# Side-chain edits in a minibinder against ADP-ribosylation/crystallin J1

The target is ADP-ribosylation/crystallin J1 from Hymenobacter. Its site consists mainly of two helical stretches and neighbouring loops, and the binder is a 90-residue minibinder.

Target sequence: MRHEPSALLLYWPVDQQELDLIAASGWLEFPPRLPEQPSFCPMLQEAYAAQLARSWDNAGAGVAYVLRFAVDAEYAACFPVRSSIGGLEQQSFCVPAEELPDFNQQLLGQIEIVAMVEVA

Starting binder sequence: SERERAARRRLITLVREIKRRLLRRGLQEEIERIRRLRRRRYPRDPEELKEFIRAVIEAAEPEEAPELLEIFRELYGDDEEVEEVLRELQ

Structure prediction before any mutation:
């Protein structure tokens, strides 16, 4: 459609527990953050998300997933972008935890698994 | 168009500020009402759009209302029922 919004592709690493919650939503929304988590900060690069997933310390079976999803680009533009030490290859933007329900309303399509990584 | 995209970004910014103020006042039920009326996954019901406009203008500060009305007219003023609501709220 010529009036379709522009989309921004974002990535988020998850463990099995968070993946199960997302699947239970029908792949339509991210679960609420824990009280000690003030923000939801997805990444702009798949490789960045994969790198973070590989670095997780897991005493049990160690598989993590990298998810990909799209959001309305005009909505995303209203949030600040942060860079890690990796500069333009390690970017995220942060949504305050209390605004995550609004963020979920702006998802375009379904959340998808794009990688599985073994956690060391 | 670029004009429509800019109006949409400004609307998003203003609505976020309104919801932050409602949160500080403890008005969670009104925040949830605005959220339900702003869903993107379903075709927008014309009645829900009109109620969204009313809820946002009701929650806005008086100095915010003229800009919001102009933004709503830019985005949705082609709908005669929406234009009627906008005139009613002026």
């Amino acid at each position: 459609m010529r009036h379709e919004p522009s989309a921004l592709l974002l990535y988020w690493p998850v463990d099995q527990q968070e993946l199960d919650l997302i699947a239970a939503s029908g792949w339509l929304e991210f679960p609420p953050r824990l009280p000690e988590q003030p923000s939801f900060c997805p990444m702009l690069q798949e490789a960045y998300a994969a790198q973070l997933a590989r670095s997780w310390d897991n005493a049990g079976a160690g598989v993590a997933y990298v998810l990909r999803f799209a959001v309305d680009a005009e909505y995303a533009a209203c949030f600040p972008v942060r860079s890690s030490i990796g500069g333009l290859e390690q970017q995220s933007f942060c949504v305050p935890a209390e605004e995550l329900p609004d963020f979920n309303q702006q998802l375009l399509g379904q959340i998808e698994i794009v990688a599985m990584v073994e956690v060391a | 168009s670029e004009r429509e995209r800019a109006a949409r970004r400004r609307l998003i910014t203003l609505v976020r500020e309104i919801k932050r103020r409602l949160l500080r006042r403890g008005l969670q039920e009104e925040i949830e009402r605005i959220r339900r009326l702003r869903r993107r996954r379903y075709p927008r019901d014309p009645e829900e759009l009109k109620e969204f406009i009313r809820a946002v203008i009701e929650a806005a500060e008086p100095e915010e209302a003229p800009e919001l009305l102009e933004i709503f007219r830019e985005l949705y003023g082609d709908d005669e029922e929406v234009e009627e609501v906008l005139r009613e709220l002026q």

Binder helix 1 runs from target Asp72 and Glu74, past Tyr75, Cys78 and Phe79, to Glu98, Glu99 and Asp102, where helix 2 joins the interface. All structures and effects described here are predictions from a structural model, plausible but not verified by experiment. Each mutant is made from, and compared with, the best design so far.

## 1. p.Arg20Leu

In helix 1, p.Arg20Leu is predicted to impair binding severely. Arg20 forms a salt bridge with target Glu99, whereas the mutant cannot be placed reliably on the target. Losing the charge pair is the likely cause, and arginine stays.

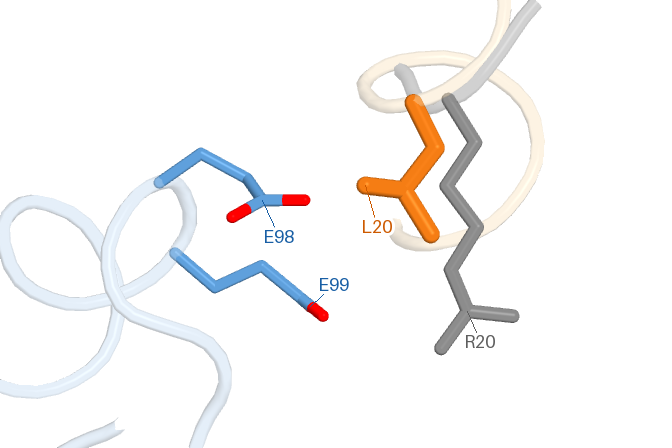
Close-up of p.Arg20Leu, with the old side chain gray, the new one orange and target Glu98 and Glu99 blue. Dashes in these pictures mark polar contacts in a single prediction; the text follows the consensus of the predictions, so the two can differ.

## 2. p.Thr13Met

The helix 1 edit p.Thr13Met is predicted to improve binding and is carried forward. Threonine only grazes target Cys78, while methionine rests against it, as binder Arg9 now does too. The longer, flexible, nonpolar side chain probably covers the cysteine better.

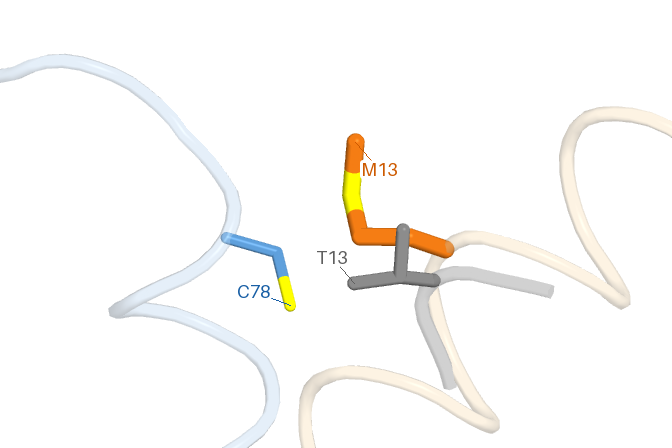
The p.Thr13Met edit beside target Cys78.

## 3. p.Arg35Asn

A large impairment of binding is predicted for p.Arg35Asn, which is discarded. From helix 2, Arg35 lies against target Pro101 and Asp102, pairs with the Asp102 carboxylate, and makes backbone-mediated hydrogen bonds with Glu98 and Gln105. The mutant has no dependable binding mode, plausibly because asparagine lacks both reach and charge.

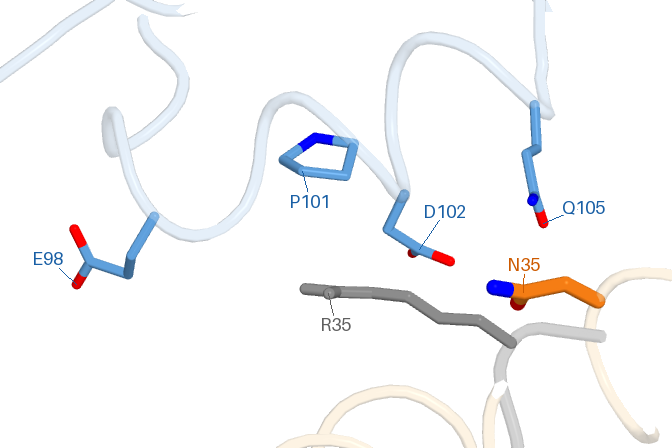
The p.Arg35Asn edit with target Glu98, Pro101, Asp102 and Gln105.

## 4. p.Arg16Tyr

Midway along helix 1, p.Arg16Tyr is predicted to impair binding greatly. Arg16 leans on target Phe79 and forms a salt bridge with Glu99. With tyrosine, the arrangement of the complex becomes uncertain, suggesting that an aromatic ring cannot stand in for this combination. Arg16 is retained.

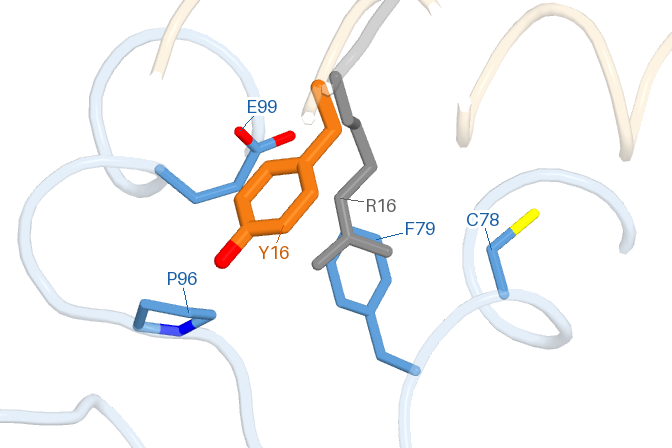
The p.Arg16Tyr edit among target Cys78, Phe79, Pro96 and Glu99.

## 5. p.Leu23Tyr

The p.Leu23Tyr edit, late in helix 1, is predicted to impair binding and is dropped. Both side chains contact target Glu98, but binder Arg9 loses its packing with target Cys78, as does binder Arg35 with target Asp102. The bulkier ring may shift the interface without adding anything useful.

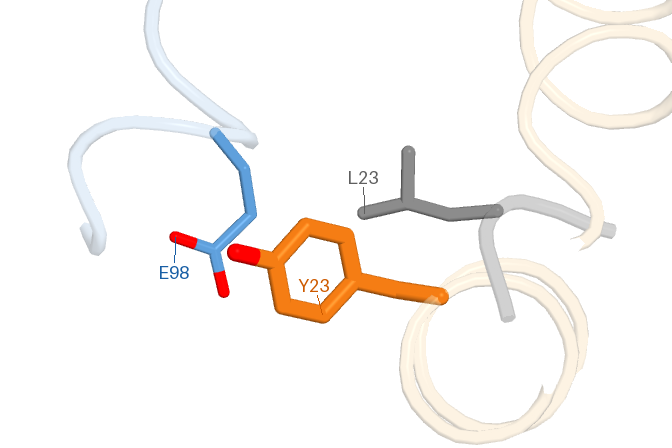
The p.Leu23Tyr edit beside target Glu98.

## 6. p.Arg40Ala

Predicted binding is essentially unchanged by p.Arg40Ala, and the edit is not adopted. Arg40, in a binder loop, touches target Gln105 and hydrogen-bonds to the backbone of Asn104 and Gln105. Alanine makes no lasting contact, and binder Arg9 leaves target Cys78, so these interactions appear dispensable.

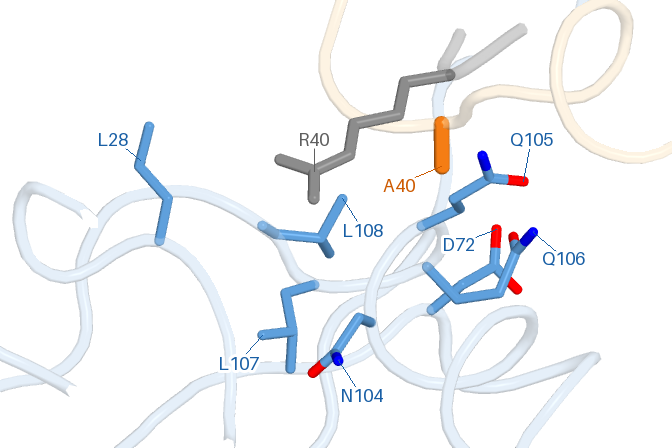
The p.Arg40Ala edit with target residues including Leu28, Asn104, Gln105 and Gln106.

## 7. p.Leu23Arg

With p.Leu23Arg, binding is predicted to improve, and this mutant becomes the best design so far. Arginine keeps leucine's contact with target Glu98 and brings a positive charge near the acid, a likely advantage even without a direct salt bridge. Elsewhere, binder Arg8 gains a salt bridge with target Asp72, while binder Arg9 loses contact with target Cys78.

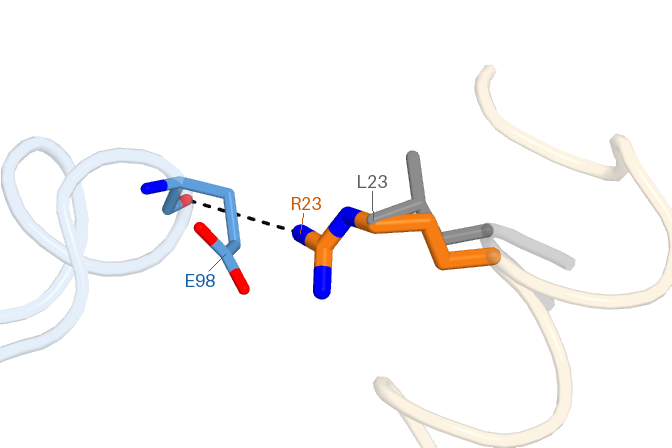
The p.Leu23Arg edit beside target Glu98.

## 8. p.Arg5Lys

Near the start of helix 1, p.Arg5Lys is predicted to leave binding about the same. Lysine sits against target Glu74 as arginine does, so either long, basic side chain seems adequate. Arg5 remains.

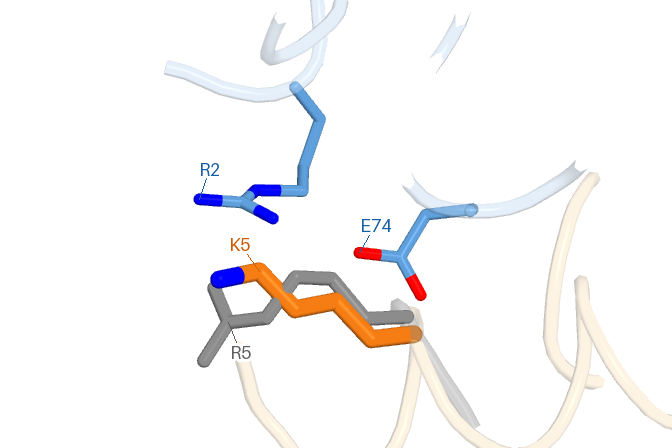
The p.Arg5Lys edit with target Arg2 and Glu74.

## 9. p.Arg23Glu

The charge reversal p.Arg23Glu is predicted to impair binding sharply and is rejected. Arg23 lies against target Glu98, but glutamate finds no stable partner. Repulsion between the acids would fit the order at this position: arginine leads, uncharged leucine and tyrosine fall behind it, and glutamate does poorly.

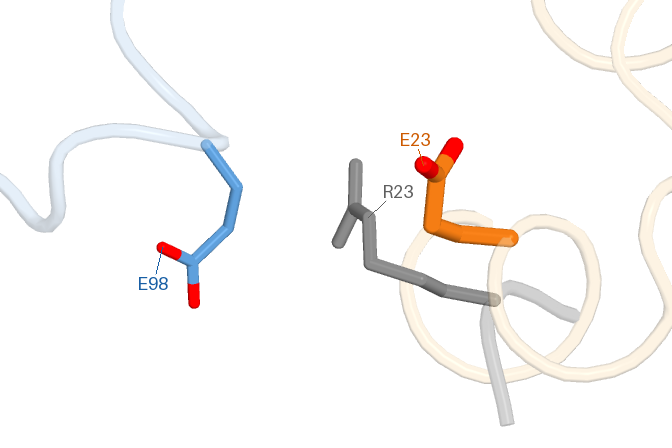
The p.Arg23Glu edit beside target Glu98.

## 10. p.Arg38Phe

In helix 2, p.Arg38Phe is predicted to impair binding severely and is not kept. Arg38 only brushes target Gln105, yet the mutant has no reliable placement on the target. So marginal a contact does not explain so large an effect.

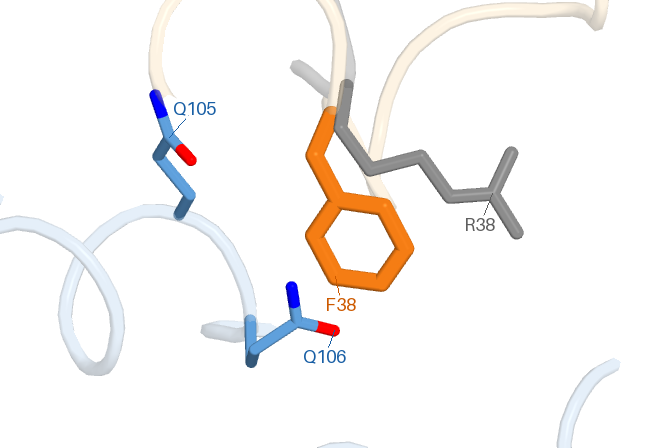
The p.Arg38Phe mutant laid onto the earlier design's pose, with target Gln105 and Gln106.

## 11. p.Arg9Pro

The p.Arg9Pro edit is predicted to impair binding greatly, so arginine stays. Arg9 rests against target Glu74 in a salt bridge, whereas proline merely skims Cys78. Binder Arg5 also loses Glu74, and binder Arg8 swaps its salt bridge from target Asp72 to Glu74 while touching His3. Besides removing a charge, proline lacks a backbone amide hydrogen and may distort helix 1.

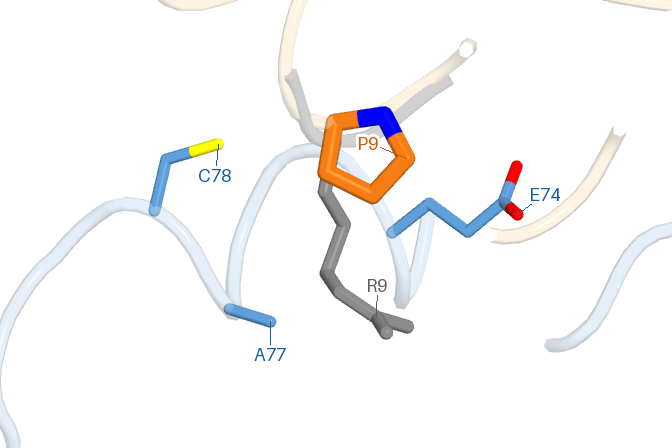
The p.Arg9Pro edit with target Glu74, Ala77 and Cys78.

## 12. p.Arg5Phe

Impaired binding is predicted for p.Arg5Phe, which is set aside. Phenylalanine still meets target Glu74, but binder Arg9 loses its packing and salt bridge there. Binder Arg8 moves from target Asp72 to Glu74, and binder Tyr42 reaches target Pro5. Since lysine is tolerated, a positive charge at position 5 may help preserve the neighbouring charge pairs.

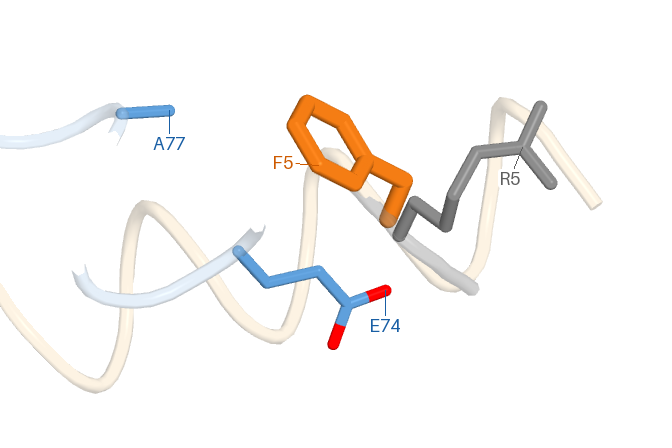
The p.Arg5Phe edit with target Glu74 and Ala77.

## 13. p.Arg16Val

The p.Arg16Val edit is predicted to impair binding heavily and is discarded. In the best design so far, Arg16 hydrogen-bonds to the backbone of target Cys78 as well as engaging Phe79 and Glu99. The mutant settles into no convincing complex, probably because short, nonpolar valine can neither span the gap nor supply the polar interactions.

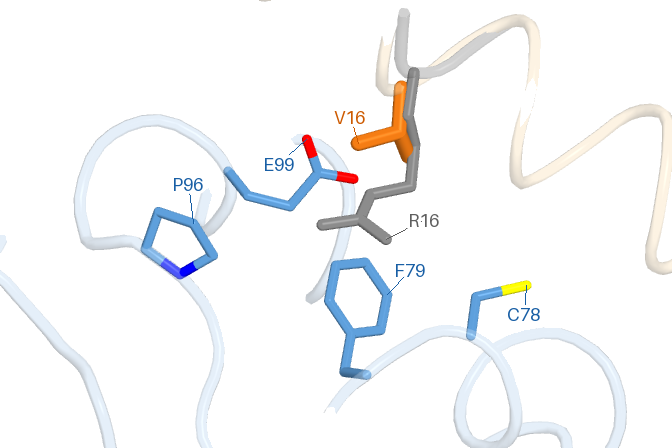
The p.Arg16Val edit among target Cys78, Phe79, Pro96 and Glu99.

## 14. p.Arg38Glu

Reversing a helix 2 charge with p.Arg38Glu is predicted to improve binding, and the edit is carried forward. A glancing contact with target Gln105 gives way to a carboxylate near target Asp102. Like charges normally repel, so the contacts do not account for the gain.

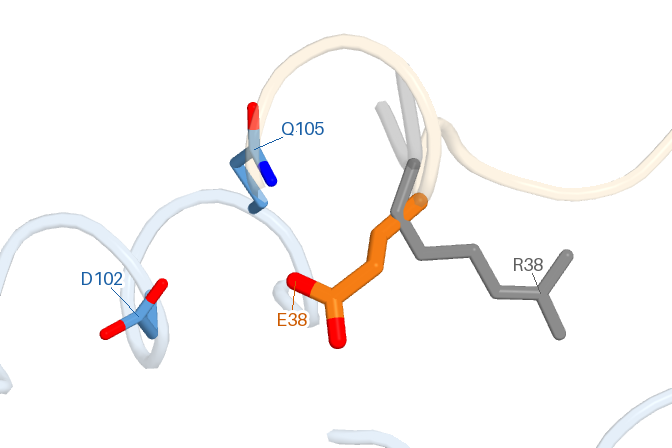
The p.Arg38Glu edit with target Asp102 and Gln105.

## 15. p.Arg8His

In helix 1, p.Arg8His is predicted to impair binding. Arginine's salt bridge with target Asp72 is replaced by packing against Glu74, and binder Arg16 loses its hydrogen bond to the target Cys78 backbone. Histidine, shorter and mostly neutral, is presumably a poorer partner for Asp72. Arg8 is retained.

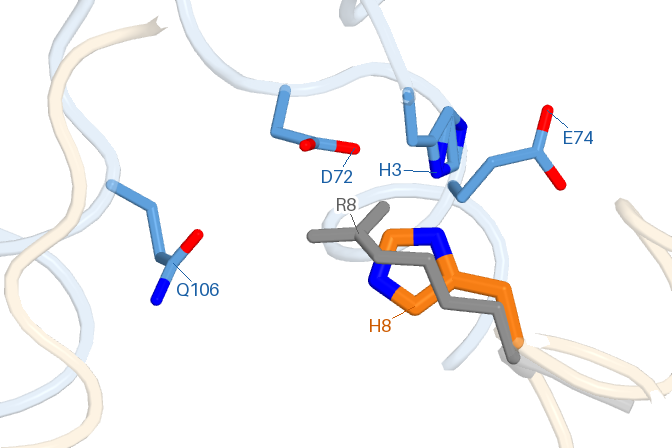
The p.Arg8His edit with target His3, Asp72, Glu74 and Gln106.

## 16. p.Arg16Lys

The charge-preserving edit p.Arg16Lys is predicted to impair binding severely and is rejected. Lysine keeps the salt bridge with target Glu99 but loses the Cys78 hydrogen bond and the Phe79 contact, while binder Tyr42 comes to touch target His3. Together with the tyrosine and valine mutants, this suggests that the position needs arginine's flat, hydrogen-bonding guanidinium group as well as its charge.

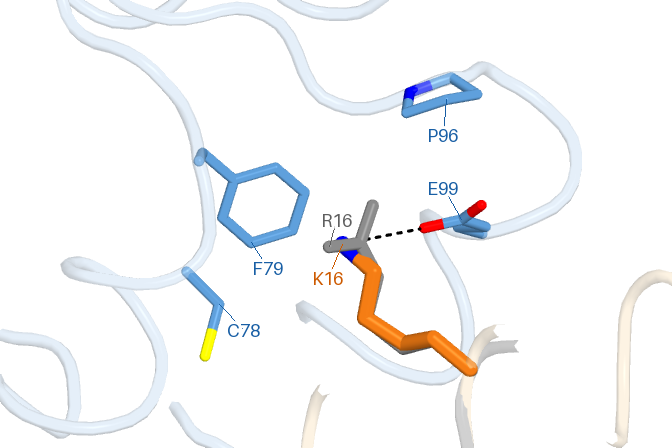
The p.Arg16Lys edit among target Cys78, Phe79, Pro96 and Glu99.

## The best design and what the target favors

The best design overall combines p.Thr13Met, p.Leu23Arg and p.Arg38Glu. It is predicted to bind far better than the starting design, with a confidently modelled interface.

Final binder sequence: SERERAARRRLIMLVREIKRRLRRRGLQEEIERIRRLERRRYPRDPEELKEFIRAVIEAAEPEEAPELLEIFRELYGDDEEVEEVLRELQ

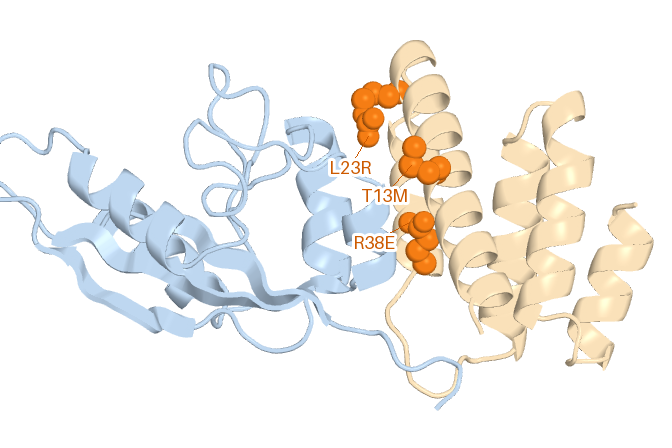
The whole final complex, with the target pale blue, the binder pale orange and side chains that differ from the start as orange spheres.

The predictions favor long, basic side chains facing this acidic site, arranged around a small nonpolar patch. Binder Arg16, Arg20 and Arg35 appear to carry the interface around target Glu99 and Asp102, and Arg8 and Arg9 pair with target Asp72 and Glu74. Between these groups, binder Met13 and the untested Ile12 cover target Cys78, with Ile12 also meeting Tyr75. Further salt bridges, likewise untested, join binder Lys19 to target Asp102 and binder Asp78 to target Arg2.

Arginine is the favored residue at binder position 23, arginine or lysine serves at 5, and position 40 tolerates alanine. Glutamate is preferred at 38, an exception that simple charge matching would miss. The predictions argue against removing the key arginines, even for lysine at 16, and against proline within helix 1, an acid facing target Glu98, or the aromatic side chains tried at 5, 23 and 38.